# Substitutions in a nanobody designed against PqqD

The target was coenzyme PQQ synthesis protein D (PqqD) from Microbacterium.

Target sequence: MGHSETQQWRIADAVAWTSNSDGIVALDLESETAHPTALLGTAAFIWDELDANGPIDTEHLLRNIAMAFEVGVDEIRADVIDLLATLRDGGLATTQVSTTVG

Starting nanobody, numbered sequentially along the chain: QVQLQESGGGLVQAGGSLRLSCAASGQTSSTNAMGWFRQAPGKEREFVALIDLSDGSTYYADSVQGRFTISRDNAETTVYLQMNSLKPEDTAVYYCAAARMGLGFRSLVALYWGQGTQVTVSS

A model of the two together, with the target as the first chain:
Amino acid sequence: MGHSETQQWRIADAVAWTSNSDGIVALDLESETAHPTALLGTAAFIWDELDANGPIDTEHLLRNIAMAFEVGVDEIRADVIDLLATLRDGGLATTQVSTTVG
Amino acid sequence: QVQLQESGGGLVQAGGSLRLSCAASGQTSSTNAMGWFRQAPGKEREFVALIDLSDGSTYYADSVQGRFTISRDNAETTVYLQMNSLKPEDTAVYYCAAARMGLGFRSLVALYWGQGTQVTVSS
């Protein structure tokens, strides 16, 4: 197998969250200025995926979302990447680079 | 970082109107929408209205559709919520939010909040 380098996503270590009827409310416990973040709709689904299946590579996550919402991966790629970056900038999710050698 | 300041709340009789304002200051590339949530005593915070800052598209909770109108003033980075035909069940603290919206409003991450403004609708 050749080399691959993938960006994997996971929930950040010091995050607390809870579910409510609209979605997820999450808080970075180490941020001095953090406010709770509300995640609704597909953003809540993404959070559930990170909780259940993280660390997860971006392509795998995209396939899971596309399957769940019956849409094409290409249809959602840019928006999902932007949403993940939003979670990272807010201190709620983080990335790692996985190099698989086989 | 984004700072949000709400104003315009108050006490009004049922059937009346109020206009809420939210002034945003600061900048972030992670948000593309602004809007309003509300929280009544003993209830969960719920979505009310949102405006996409890139194209002006608006979205409303079913409970306020046709009665509330969200709008913006691009010159001042201010978002407004015009609330008409108010009902006692609209009584809540209204929070301005700055958010990342995606997938045509199917995905929302509300990152920044104001401190809230009280709206009380008496019967």
């Amino acid at each position: 197998m050749g080399h691959s380098e993938t960006q994997q996503w996971r929930i950040a270590d010091a995050v607390a969250w809870t579910s409510n009827s609209d979605g997820i409310v999450a808080l970075d416990l180490e941020s001095e200025t953090a406010h709770p973040t509300a995640l609704l709709g597909t953003a809540a689904f993404i959070w559930d995926e990170l909780d259940a299946n993280g660390p997860i590579d971006t392509e795998h996550l995209l396939r899971n979302i596309a399957m769940a919402f019956e849409v094409g991966v290409d249809e959602i790629r840019a928006d999902v990447i932007d949403l993940l970056a939003t979670l990272r900038d807010g201190g709620l999710a983080t990335t790692q680079v996985s190099t698989t050698v086989g | 970082q984004v700072q949000l300041q709400e104003s315009g709340g108050g006490l009004v009789q049922a059937g009346g109107s109020l206009r809420l304002s939210c002034a945003a200051s600061g900048q972030t590339s992670s948000t593309n929408a602004m809007g309003w949530f509300r929280q009544a005593p003993g209830k969960e915070r719920e979505f009310v209205a949102l405006i996409d800052l890139s194209d002006g598209s608006t979205y409303y909770a079913d409970s306020v559709q046709g009665r509330f109108t969200i709008s913006r003033d691009n010159a001042e980075t201010t978002v407004y919520l015009q609330m008409n035909s108010l009902k006692p069940e609209d009584t809540a603290v209204y929070y301005c939010a700055a958010a990342r919206m995606g997938l045509g409003f199917r995905s929302l991450v509300a990152l920044y909040w104001g401190q809230g403004t009280q709206v009380t609708v008496s019967s």

All structures were modeled, and all binding outcomes were predicted from them rather than measured.

## 1. R106Q, V109L and A110H

The first design changed three binder residues in CDR3. R106 and A110 had formed backbone hydrogen bonds with target T42 and A38, respectively, while V109 rested against target L39 and L83. In summary, the combination was a large predicted setback. No reliable binding arrangement emerged, so the loss could not be traced to any one substitution.

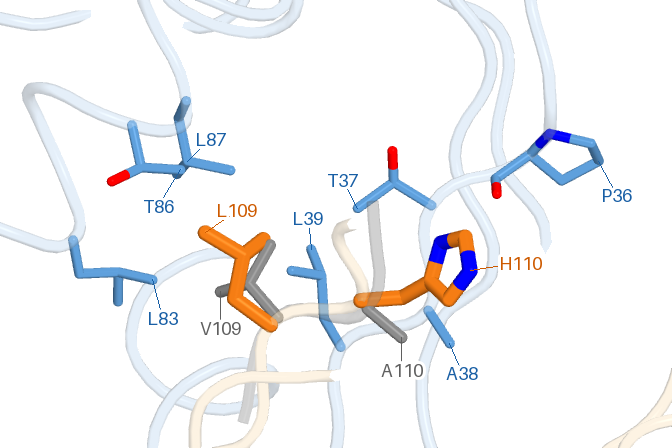
V109L and A110H near target A38, L39 and L83, with old side chains gray, new ones orange and target residues blue. Throughout, dashed lines are the polar contacts of just the one model drawn; a bond that most other predictions lack is treated as absent in the text.

## 2. V109W

V109W alone replaced the binder's valine beside target L39 and L83. Our calculations indicated that it strongly disfavored complex formation. The binder could not be placed with confidence, possibly because the indole was too bulky for this hydrophobic site. The starting nanobody remained the parent sequence.

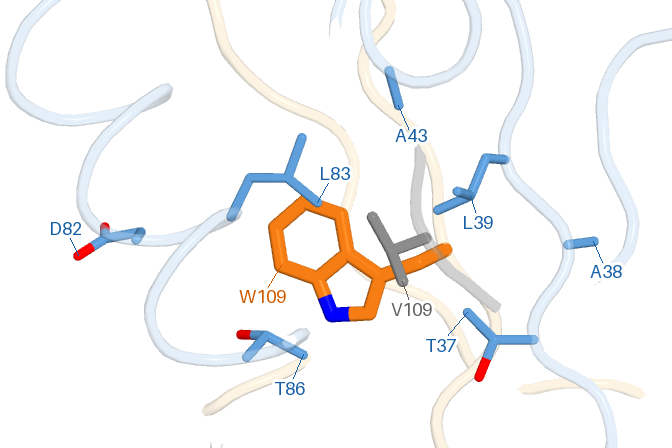
V109W with target L39, L83 and T86.

## 3. S107W

S107W enlarged a CDR3 serine that had contacted target T42. With it in place, predicted binding rose sharply. The tryptophan lay against target T42, A43, D79, D82 and L83 and hydrogen-bonded to D79, although binder L103 lost its packing contacts. The indole probably covered helical surface that serine could not reach while also supplying a hydrogen-bond donor. This design became the parent sequence.

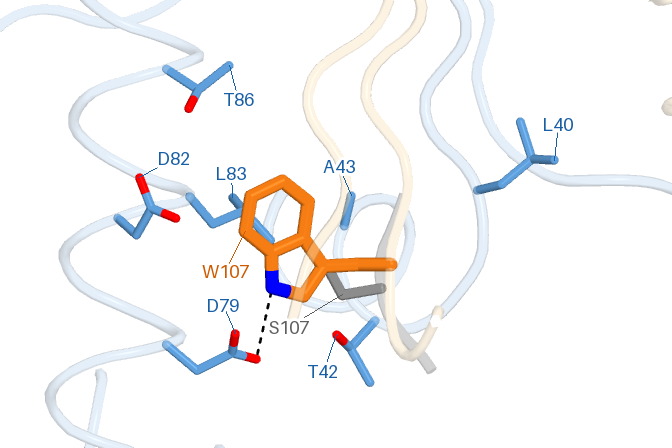
S107W among target T42, A43, D79, D82 and L83.

## 4. R100S, A110P and Y112W

In CDR3, R100 had formed a salt bridge with target D82 and touched T86, A110 had paired with the target backbone at A38, and Y112 had made no persistent contact. Scored against the parent sequence, the variant was predicted to bind far worse. S100 hydrogen-bonded to target T86 but lost the salt bridge. P110 touched target A38 and L40 but, lacking an amide hydrogen, lost the backbone pairing. W112 stayed unengaged. Either lost interaction could have contributed.

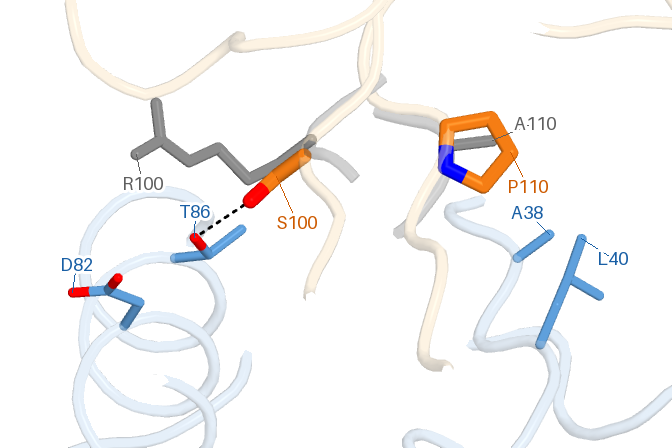
A110P and R100S with target A38, L40, D82 and T86.

## 5. W107F, L108Y and Y112Q

This design replaced the binder's new tryptophan on the target helices, the leucine that packed and backbone-paired with target L40, and the unengaged Y112. Predicted binding of the target deteriorated greatly. Y108 preserved the L40 interactions and Q112 made no lasting contact, whereas F107 lost the hydrogen bond to target D79 and the contact with D82. The smaller, donor-free ring was a plausible cause, though it was not tested alone.

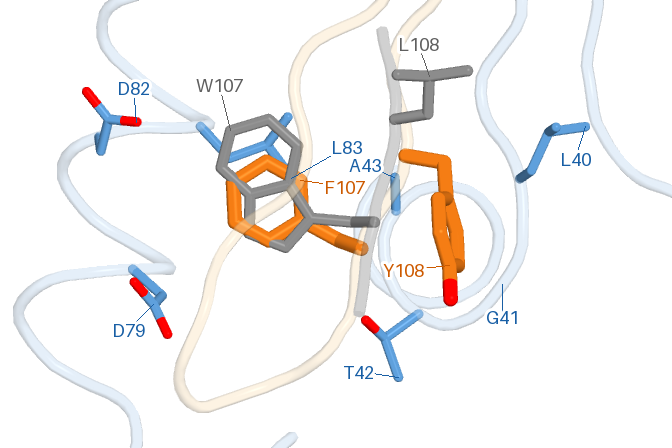
W107F and L108Y near target L40, T42, D79 and D82.

## 6. L111Y

Binder L111, in CDR3, had only grazed target H35, P36, T37, T86 and G90 in the parent sequence. In summary, L111Y was a predicted setback. The tyrosine settled against target T37 and T86, but binder W107 lost both its packing and its hydrogen bond with target D79. The larger ring may have shifted the loop at the expense of a more valuable contact.

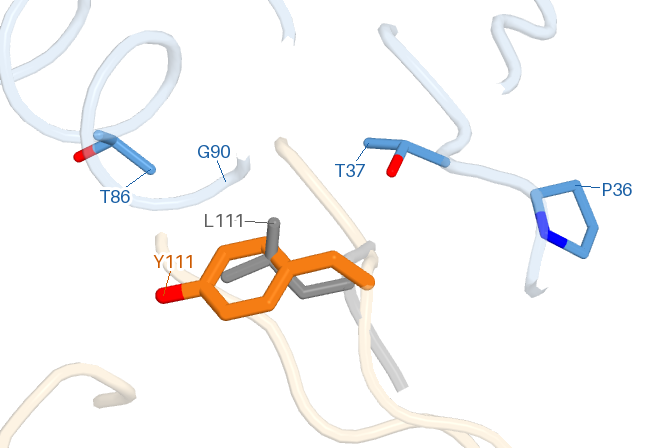
L111Y beside target P36, T37, T86 and G90.

## 7. R100K

R100K retained the positive charge of the binder residue that contacted target D82 and T86. Our calculations indicated that it disfavored complex formation. Lysine kept the salt bridge and the T86 contact, but binder W107 no longer touched target D82. Charge alone appeared insufficient, and arginine's broad guanidinium group may have organized this region better.

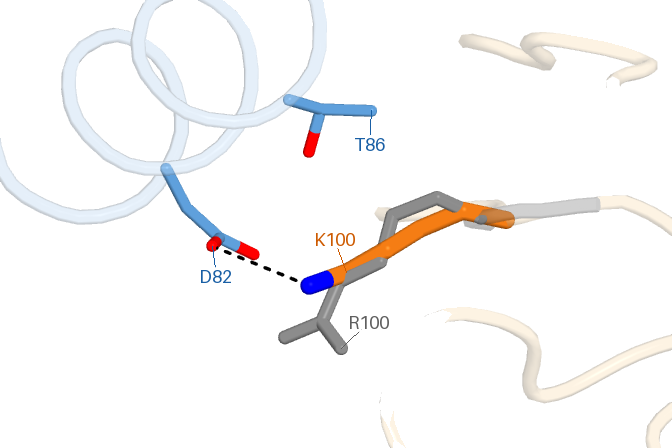
R100K with target D82 and T86.

## 8. R100H, V109I and L111P

These substitutions affected the binder's salt bridge to target D82, the valine now touching target L39, T86 and L87, and the lightly engaged L111. With all three in place, predicted binding fell steeply. No dependable complex was obtained. A largely neutral histidine, added bulk at 109 or a proline-constrained backbone could each have been responsible.

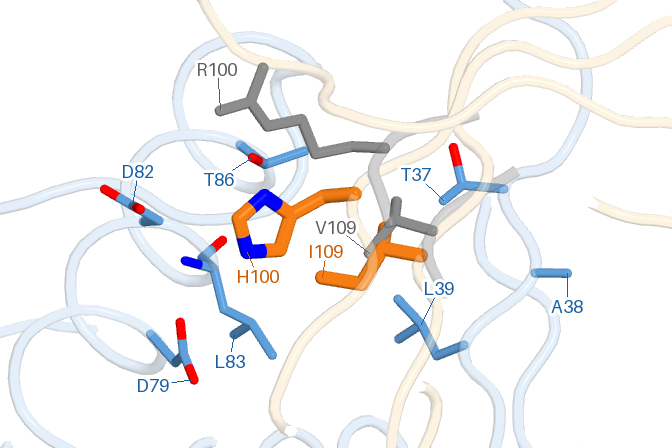
V109I and R100H near target L39, D82, L83 and T86.

## 9. R106L, W107V and A110Y

Binder R106 and A110 had made backbone bonds to target T42 and A38, and W107 had covered the helical patch around target D79 and L83. Against the parent sequence, the variant's predicted binding was judged far worse. Its position on the target was uncertain. Removing the indole was a likely liability, but its effect could not be separated from the others. S107W remained the only retained change.

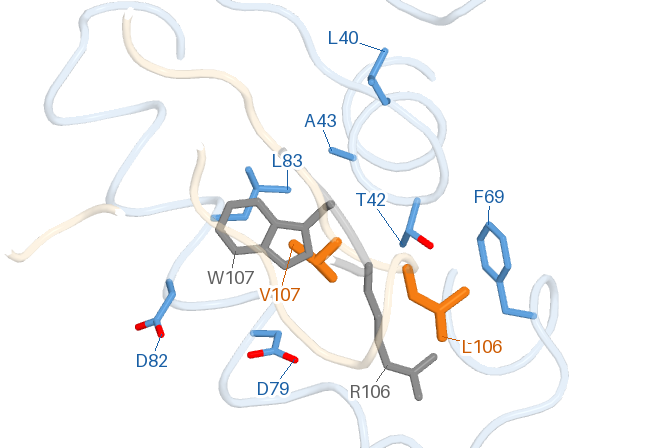
W107V and R106L near target T42, A43, D79 and L83.

## 10. L103Y

L103Y replaced a CDR3 leucine that only brushed target D79 in the parent sequence. Predicted binding of the target improved. The tyrosine's contact with D79 was equally marginal, so the contacts did not explain the gain. L103Y joined S107W in the parent sequence.

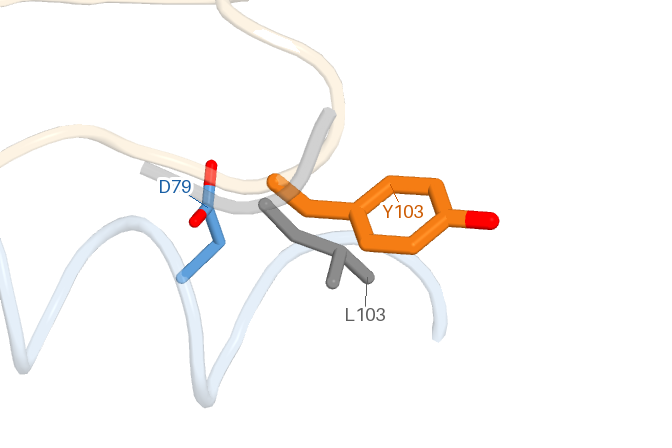
L103Y beside target D79.

## 11. R106Y

Binder R106 had engaged target T42 through its backbone. In summary, R106Y was a predicted setback. Tyrosine maintained that pairing, and neighboring binder F105 gained contacts with target T42, I65 and F69. These additions offered no explanation for the decline, and showed that more contacts need not yield a better prediction.

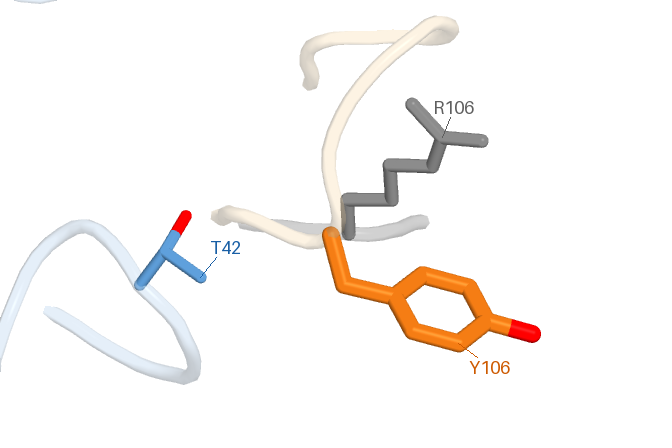
R106Y beside target T42.

## 12. G104D, R106N and A110V

Binder G104 had lacked a stable target contact, while R106 and A110 had backbone-paired with target T42 and A38. Our calculations indicated that the combination favored complex formation. Both pairings survived, V110 added packing against target A38, and the D104 backbone hydrogen-bonded to target D79 despite their like charges. Binder F105 engaged target T42 and I46, while W107 lost its T42 contact and now hydrogen-bonded to the backbone of target D79. A better-seated loop may have explained the gain, although no substitution could be credited individually. All three were carried forward.

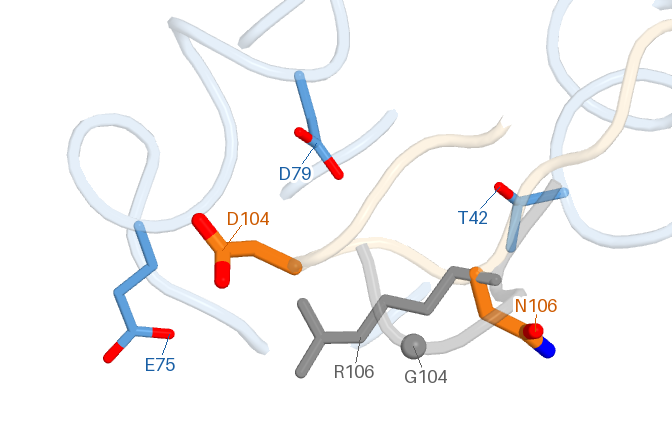
R106N and G104D with target T42, E75 and D79.

## 13. D104H, W107Y and V110L

Binder D104 had bonded to target D79, W107 had contacted target A43, D79, D82 and L83, and V110 had packed and paired with target A38. With the three substitutions in place, predicted binding fell markedly. H104 kept the backbone bond without the like-charge pairing, Y107 hydrogen-bonded to target D82 instead of D79, and L110 also reached target L40. In the framework, binder E44 approached the similarly charged target D22, and W113 lost its bond to target P36. Loss of the indole or these wider shifts may have outweighed the local gains.

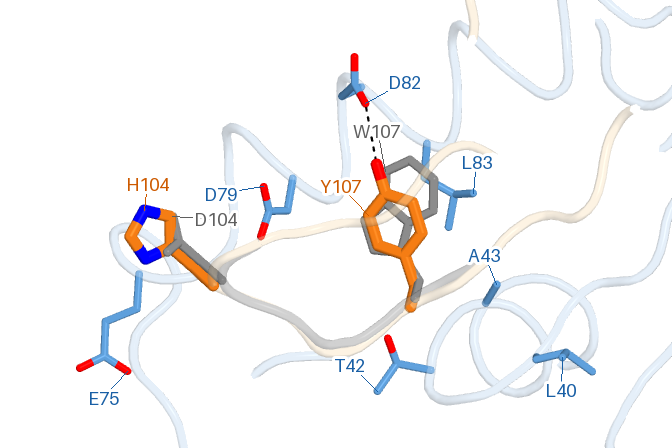
W107Y and D104H near target T42, D79, D82 and L83.

## 14. G102S, Y103D and L108T

Binder G102 had skimmed target D79, the Y103 backbone had by now hydrogen-bonded to it, and L108 had packed and paired with target L40. When scored against the parent sequence, the variant was predicted to bind better. S102 packed against D79, D103 kept the backbone bond despite adding negative charge nearby, and T108 preserved both L40 interactions. Binder W107 regained target T42. Serine may have restrained the loop, and β-branched threonine may have suited strand pairing, but neither was isolated. This design became the parent sequence.

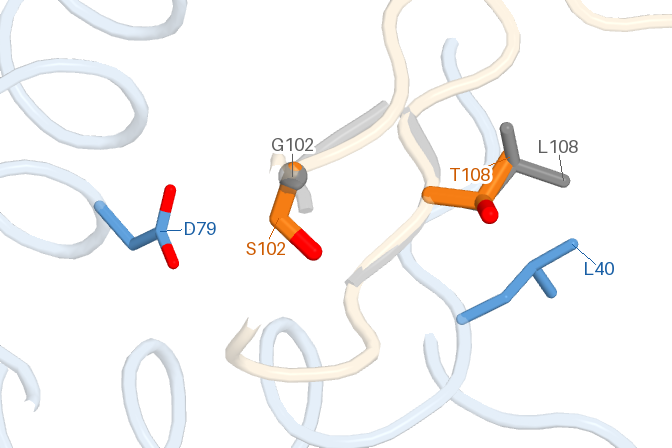
L108T and G102S with target L40 and D79.

## 15. W107L

W107L alone replaced the binder tryptophan that contacted target T42, A43, D82 and L83 and hydrogen-bonded to the backbone of D79. Predicted binding of the target deteriorated substantially. Leucine touched target A43, D79 and L83 but lost T42, D82 and the hydrogen bond. Hydrophobicity alone apparently could not replace the indole's breadth and donor group.

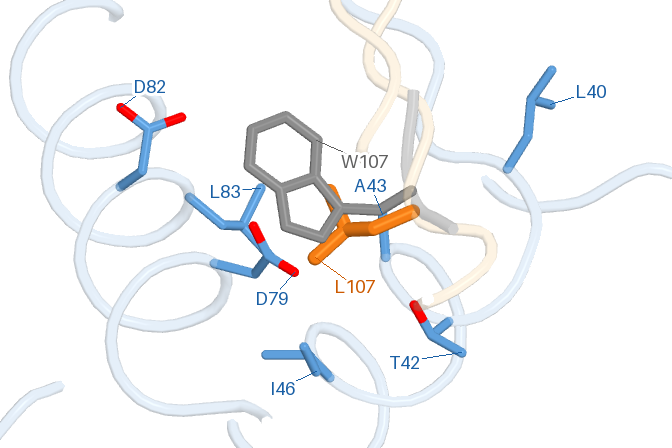
W107L among target T42, A43, D79, D82 and L83.

## 16. R100N, W107Y and V110H

This design altered the binder's salt bridge to target D82, its tryptophan on the helices and its valine against target A38. In summary, it was a large predicted setback. N100 hydrogen-bonded to target T86 but lost the salt bridge. Y107 retained the bond to the target D79 backbone but not the D82 contact, and H110 kept its pairing while also touching target L40. Disengagement from D82 may have contributed, though the substitutions were not separated.

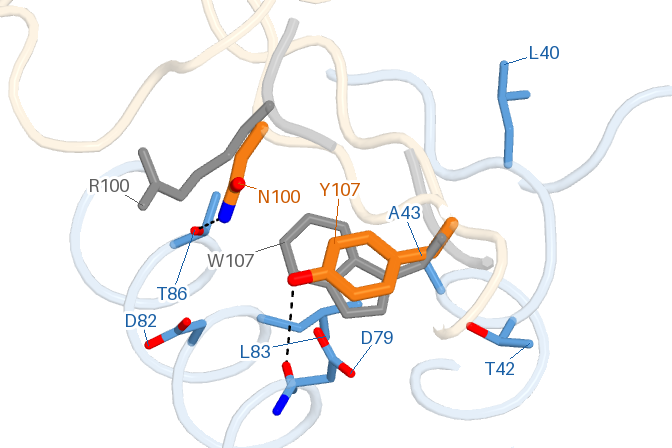
W107Y and R100N with target D79, D82, L83 and T86.

## Final sequence and target preferences

Design 14 was the best overall, carrying G102S, L103D, G104D, R106N, S107W, L108T and A110V. Its interface was modeled with confidence, and its predicted binding was far better than that of the starting nanobody.

Final sequence: QVQLQESGGGLVQAGGSLRLSCAASGQTSSTNAMGWFRQAPGKEREFVALIDLSDGSTYYADSVQGRFTISRDNAETTVYLQMNSLKPEDTAVYYCAAARMSDDFNWTVVLYWGQGTQVTVSS

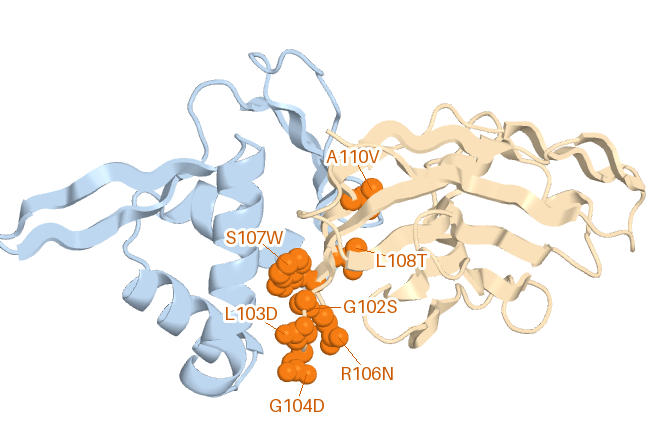
The final complex, with the target pale blue, the binder pale orange and side chains differing from the start as orange spheres.

The predictions favored a CDR3 whose backbone paired with target T42, L40 and A38 through binder positions 106, 108 and 110, where compact asparagine, threonine and valine were accommodated. Tryptophan at 107, against the target helices, was the clearest side-chain preference, and every design replacing it fared far worse. Arginine at 100 was favored opposite target D82, even over lysine. Binder F105, never varied, contacted a largely hydrophobic patch including target I46, I65, F69, I76 and V80. Small polar residues at 102–104, including aspartates, were tolerated beside target D79, where the hydrogen bonds came from the binder backbone.

The predictions also favored keeping valine at 109 against target L39 and leucine at 111 against target T86. They argued against tyrosine at 106 or 111, tryptophan at 109 and, less certainly, proline in the paired segment.